# Designing a minibinder against a MalT-like TPR region domain-containing protein

Target, from Methanosarcina acetivorans: MSRRLVDLTFRELMNASTLFEKGKYEKALEKLNKAEKLAEEAKSSDLLCRTLLHKGEVMDAMDKPGEALMLYEKALGISSNLFLNEPQDSSYQIYLYNSIGLIGKNLEDRDSFSAAEKSYERTNKYFDGMTQFHNLVISHFFPSFKLQFLC

Starting binder: MEEEKKEALEMVEEYFDGKFKYADEREKEVKEAAKDDSEEDKEIIKFYFKEIRKDLKGMKQFLKFLVKYFFEKLKKSGGKLTPEEVLKKL

Backbone model:
């Protein structure tokens, strides 16, 4: 039953979050592997994406940036599909932005800003619907690029 | 151009510092309202706000990347494009 699987996934994510804060990274990853299986059984792309982002952050903390990158890219693929199918869902936008940002930071931290640029450009071509949000965010930080949006 | 990039990045930090502060204040309010709730419900509240902060952090990282990407494109233009023209290419 998918509701029960969703509840179990949520609890594994909570447990992993607590372990991560205590620096118990391998135990946190064990919980996240369970959460990943539960999210897949629940057929919840939402929870799967959130779980993968958590796993990537654990791998970053364990100084495994290559493995973190693979997890962020998997999350990007899932969140991209969610966004393209339901672009009005704010959760899918958050997963998409987080995936792009984490990939960019990963590649930039490894002195590969050009790779980060290419990753962003591949993703950006699918998100014309993001342009309004994009322009709103940029206008706050570049006053000379005045854009007329209301919140 | 390095000055403008630093200023833009600082503005991003200040914007999200405000968002983090708001989340802290909101968490205090929710915790006070739930002070008599079960320990499980208190753990759920804690986790909820951790997830909000992760989302804020990710959004900040995305915007900081976008600022850097914009300035890199502006630099690669060799002065041939205005900031507005580069912005249209984002």
């Amino acid at each position: 039953m998918s509701r029960r699987l969703v509840d179990l996934t949520f609890r594994e994510l909570m447990n992993a979050s607590t372990l991560f804060e205590k620096g118990k990274y391998e135990k946190a990853l064990e919980k996240l592997n369970k959460a990943e299986k539960l999210a897949e059984e629940a057929k919840s792309s939402d929870l799967l994406c959130r779980t993968l982002l958590h796993k990537g952050e654990v791998m970053d903390a364990m100084d495994k940036p290559g493995e973190a990158l693979m997890l962020y890219e998997k999350a990007l693929g899932i969140s991209s599909n969610l966004f393209l199918n339901e672009p009005q869902d704010s959760s899918y936008q958050i997963y998409l932005y987080n995936s792009i940002g984490l990939i960019g930071k990963n590649l930039e931290d490894r002195d590969s800003f050009s790779a980060a640029e290419k990753s962003y450009e591949r993703t950006n071509k699918y998100f014309d619907g993001m342009t309004q949000f994009h322009n709103l965010v940029i206008s706050h930080f570049f006053p000379s690029f005045k854009l007329q949006f209301l919140c | 151009m390095e000055e403008e990039k630093k200023e833009a990045l600082e503005m991003v930090e200040e914007y999200f510092d405000g968002k983090f502060k708001y989340a802290d204040e909101r968490e205090k309010e929710v915790k006070e309202a739930a002070k008599d709730d079960s320990e499980e419900d208190k753990e759920i509240i804690k986790f909820y706000f951790k997830e909000i902060r992760k989302d804020l952090k990710g959004m900040k990282q995305f915007l900081k990347f976008l600022v850097k990407y914009f300035f890199e494109k502006l630099k690669k233009s060799g002065g041939k494009l205005t900031p507005e023209e580069v912005l249209k290419k984002l």

All structures and binding outcomes here are predicted by computation, not measured.

## A8E and D55T

Problem: Binder A8 grazes target F142, while D55 forms a salt bridge with target R50, touches I94 and hydrogen-bonds to N98. What follows from A8E and D55T?

Solution: The variant comes out behind in the prediction, with no reliable placement on the target. Losing aspartate's charge pairing may hurt, though A8E could contribute.

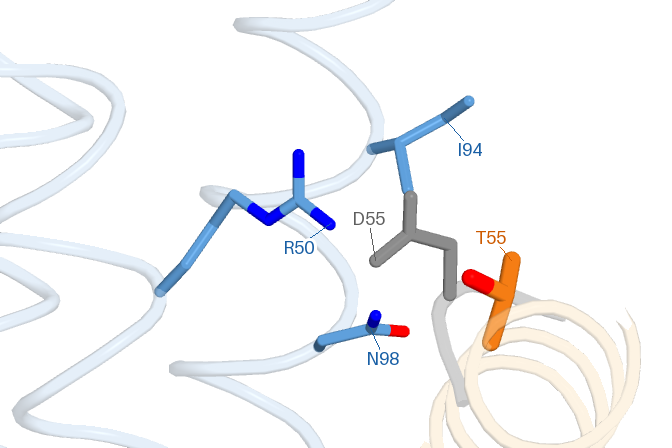
D55T, with the old side chain gray, the new one orange and target R50, I94 and N98 blue. These views use one predicted model apiece and draw its polar contacts as dashes; the text counts only contacts that most of the models share.

## F62M and L90I

Problem: Binder F62 rests against target Y97 and I100, and L90 makes a backbone hydrogen bond to target N124. How do F62M and L90I fare?

Solution: They finish about level with the parent, which stays. M62 keeps both partners and adds target F133, suggesting methionine can replace the ring. Binder I90 only brushes the target.

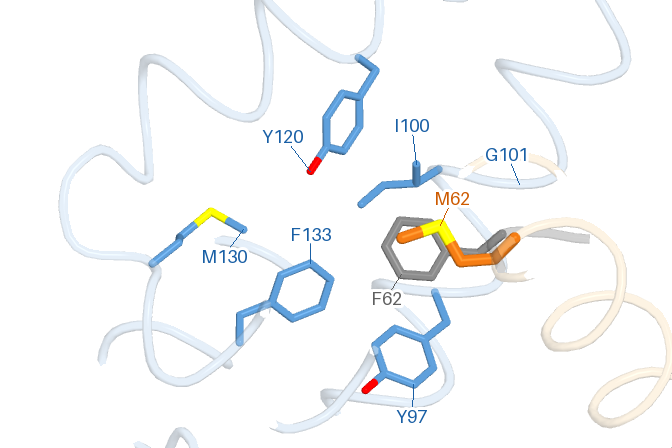
F62M beside target Y97, I100 and F133.

## K54N, F62M and Y69F

Problem: Binder K54 touches target H54 and pairs with E57; F62 contacts target Y97 and I100; Y69 lies against target E117, Y120 and E121, hydrogen-bonding to the last. What do K54N, F62M and Y69F do?

Solution: The prediction puts this variant behind. M62 and F69 retain their packing, but the E57 salt bridge and E121 hydrogen bond disappear, and N54 scarcely reaches target H54. That shortened reach may contribute, but no replacement is isolated.

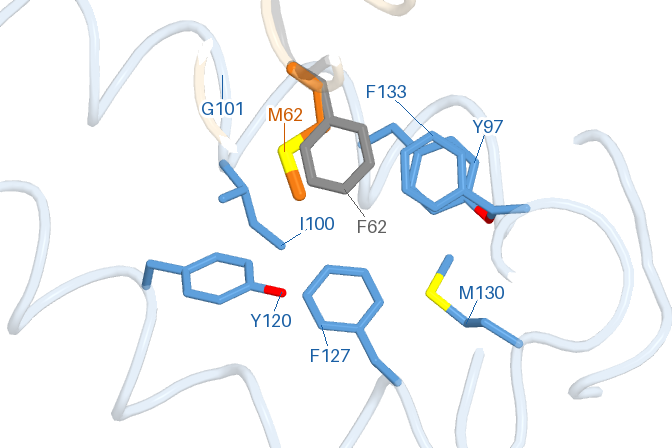
F62M near target Y97, I100 and G101.

## V12A and F62Y

Problem: Binder V12 touches target F141, and F62 meets target Y97 and I100. What happens with V12A and F62Y?

Solution: The prediction is essentially unchanged, and the parent is kept. A12 touches target F142 instead, while Y62 retains its packing and hydrogen-bonds to target H134. Binder V67 loses target F142, so gains and losses may cancel.

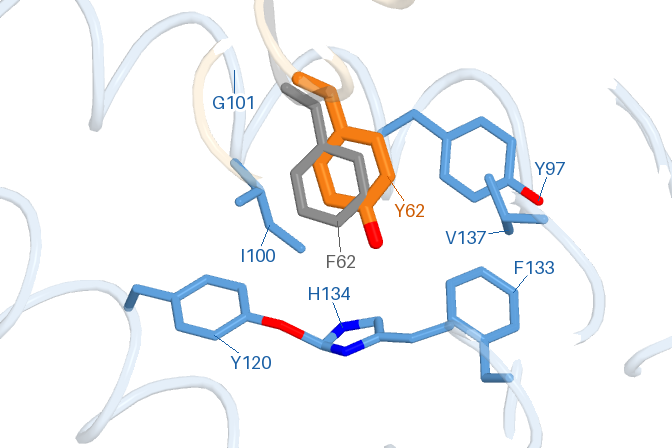
F62Y with target Y97, I100 and H134.

## Y15N and F47K

Problem: In the binder's first helix, Y15 contacts target F141; in its second, F47 covers target F10, L13, M14 and S17. How do Y15N and F47K compare?

Solution: They come out behind, and the modelled complex is uncertain. Swapping aromatic rings for polar or charged groups probably suits these largely nonpolar surfaces poorly.

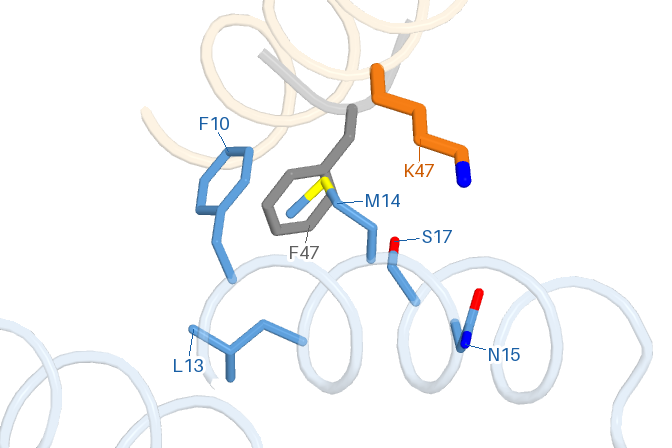
F47K beside target F10, L13, M14 and S17.

## D55F and F70A

Problem: Binder D55 engages target R50, I94 and N98, while F70 sits against target F142 and F145. Where do D55F and F70A place the variant?

Solution: It falls far behind in the prediction, with no dependable arrangement. Removing both a salt bridge and aromatic packing is a likely cause, though their shares are unknown.

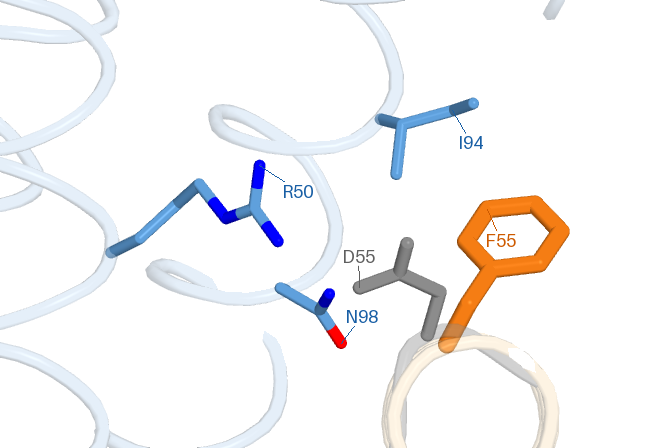
D55F near target R50, I94 and N98.

## F65I and P83L

Problem: Binder F65 touches target F113, A116 and Y120; P83, in the binder's third helix, has no consistent partner. What do F65I and P83L change?

Solution: The result is roughly a tie, so neither is retained. I65 contacts target G104 and A116, and L83 stays unengaged. Binder Y69 loses its hydrogen bond to target E121, hinting that this bond is dispensable.

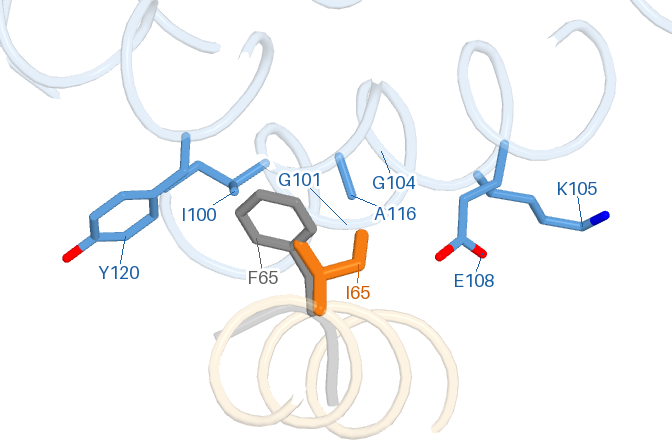
F65I among target G104, A116 and Y120.

## E51Y and E72F

Problem: Binder E51 pairs with target R50 and hydrogen-bonds to H54. Binder E72 touches target F113 near the like-charged E117. How do E51Y and E72F perform?

Solution: This pair comes out behind, without a trustworthy modelled complex. Losing the salt bridge may outweigh any relief from repulsion.

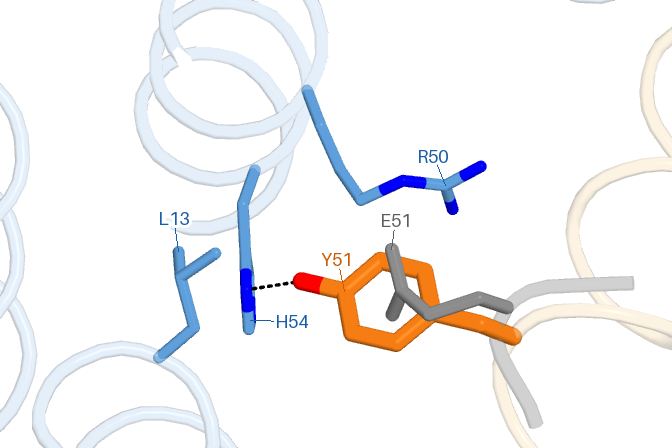
E51Y beside target L13, R50 and H54.

## L66P and F71T

Problem: In the binder's second helix, L66 meets target Y120, while F71 lacks a steady contact. What follows from L66P and F71T?

Solution: The variant lands behind in the prediction and cannot be placed with confidence. Proline lacks the backbone hydrogen-bond donor a helix needs and may distort this one; F71T could also matter.

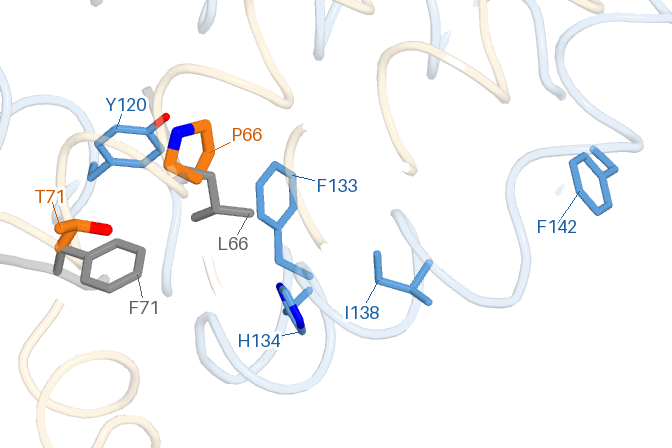
L66P and F71T with target Y120, H134, I138 and F142.

## E43D and Y69Q

Problem: Binder E43 grazes target M14, and Y69 contacts target E117, Y120 and E121. What is the effect of E43D and Y69Q?

Solution: They come out behind the parent. D43 still grazes M14, but Q69 holds no steady contact, and binder F65 loses target F113. Position 69 seems to need a hydrophobic surface that glutamine lacks.

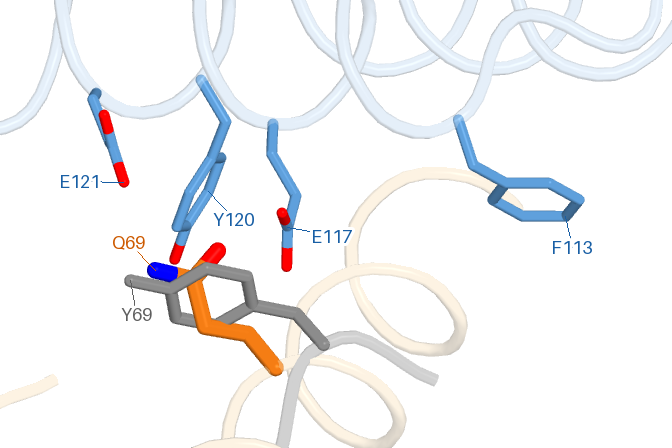
Y69Q near target F113, E117, Y120 and E121.

## F47M and E72K

Problem: Binder F47 covers target F10, L13, M14 and S17; binder E72 touches target F113 near E117. How do F47M and E72K fare?

Solution: In the prediction they fall behind, leaving no reliable contacts to interpret. Lysine should complement E117, so the lost ring is a plausible but unproven cause.

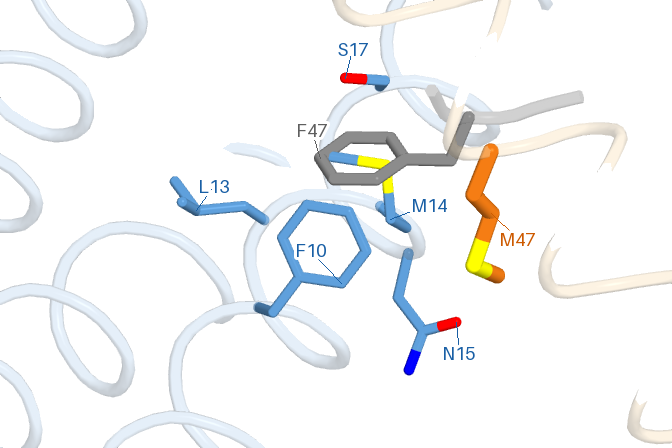
F47M beside target F10, L13, M14 and S17.

## K50R and L87F

Problem: Binder K50 forms a salt bridge with target E21, and L87 touches target I138 and F145. What do K50R and L87F bring?

Solution: The variant comes out ahead in the prediction and becomes the parent. Binder R50 trades the salt bridge for hydrogen bonds to target S17 and T18, still touching E21. F87 settles against target H134 and I138. Arginine's extra donors, the larger nonpolar ring, or both may help.

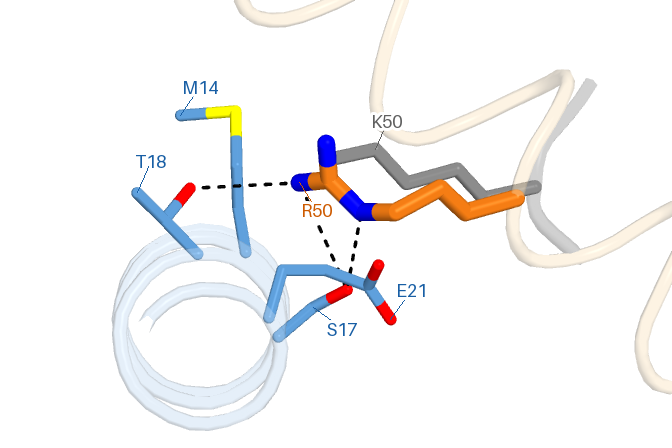
K50R with target S17, T18 and E21.

## K54F and F62Y

Problem: In this parent, binder K54 lies against target H54 and E57, and F62 against target Y97, I100 and F133. What happens with K54F and F62Y?

Solution: The prediction places them ahead, and both carry forward. F54 keeps lysine's partners and adds target L53; Y62 contacts target Y97 and I100. Broader packing at 54 may explain the gain, since F62Y made little difference alongside V12A, but neither is tested alone.

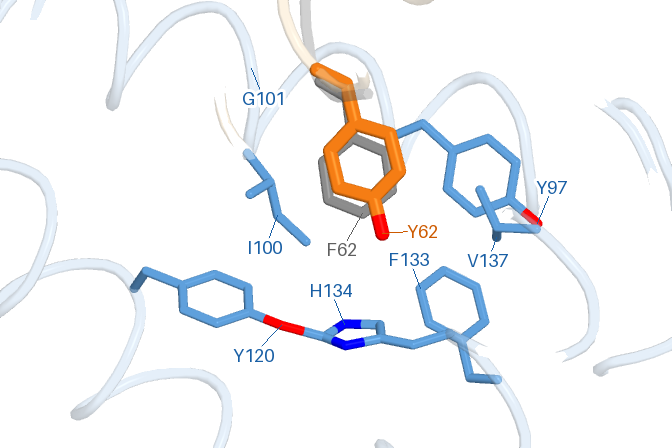
F62Y among target Y97, I100, F133 and H134.

## A8T, Y69I and E72S

Problem: Binder A8 now touches target F145; Y69 contacts target E117, Y120 and E121; E72 meets target F113 near E117. How do A8T, Y69I and E72S compare?

Solution: Together they come out ahead, forming the new parent. T8 keeps target F145, I69 rests on target F113 and Y120, and S72 retains F113 while hydrogen-bonding to target E117. Nonpolar packing and relief from repulsion may outweigh tyrosine's lost hydrogen bond.

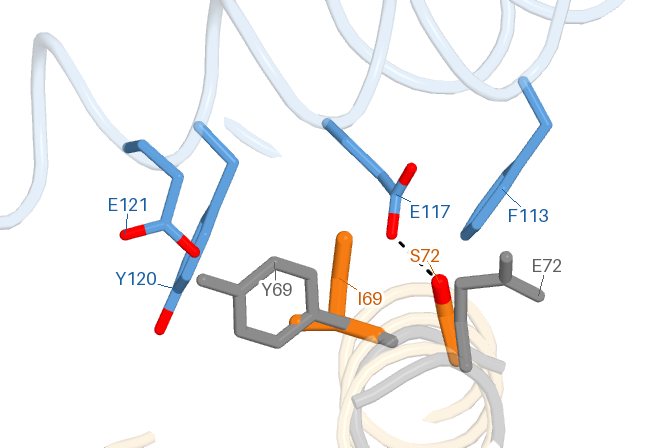
Y69I and E72S beside target F113, E117 and Y120.

## F54H and S72G

Problem: Binder F54 spans target L53, H54 and E57, while S72 touches target F113 and hydrogen-bonds to E117. What do F54H and S72G do?

Solution: The variant comes out far behind in the prediction and is dropped. The new histidine hydrogen-bonds to target E57 but loses L53, and binder G72 has no steady partner. Lost contacts and glycine's tendency to loosen helices may both contribute.

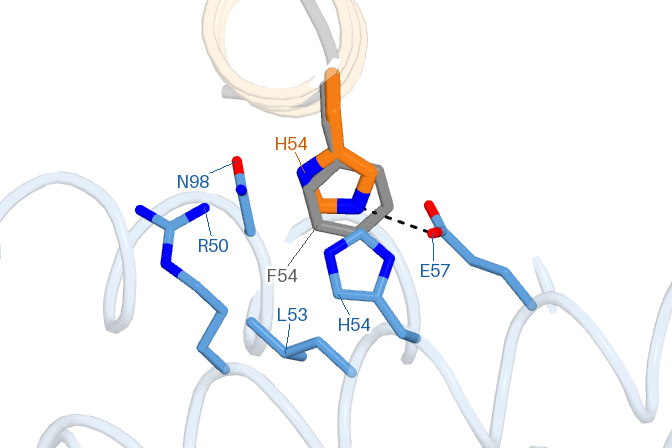
F54H near target L53, H54 and E57.

## The resulting design

The best design carries A8T, K50R, K54F, F62Y, Y69I, E72S and L87F. It comes out far ahead of the start in the prediction, with a confidently modelled interface.

Final binder: MEEEKKETLEMVEEYFDGKFKYADEREKEVKEAAKDDSEEDKEIIKFYFREIRFDLKGMKQYLKFLVKIFFSKLKKSGGKLTPEEVFKKL

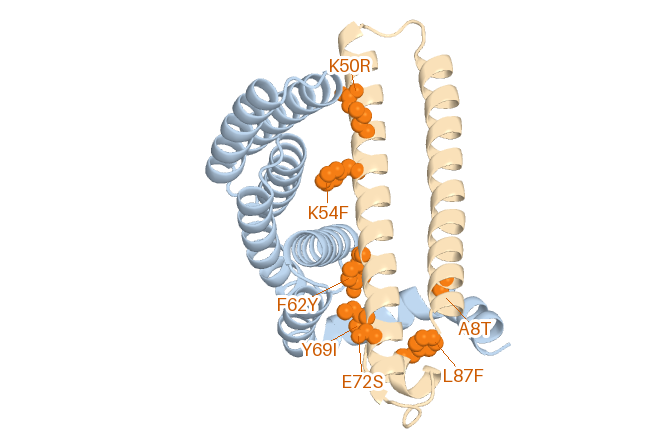
The final complex, with the target pale blue, the binder pale orange and replaced side chains as orange spheres.

## What this target wants

The binder's second helix carries most of the modelled interface. Along it, the predictions favor aromatic rings at 47 and 54, against target M14 and L53 respectively, and acids at 51 and 55, facing target R50. They also favor hydrophobic packing at 62, 65, 66 and 69, with some latitude at 62 and 65, and hydrogen-bonding groups at 50 (arginine) and 72 (serine). Binder Y15, F70 and F87 cover the target's aromatic patch of F141, F142 and F145.

Because replacements come in groups, these preferences are inferences. The predictions argue against removing the acids at 51 and 55 or the aromatic anchors, placing asparagine or histidine at 54 or glutamine at 69, and putting proline or glycine into the main contact helix.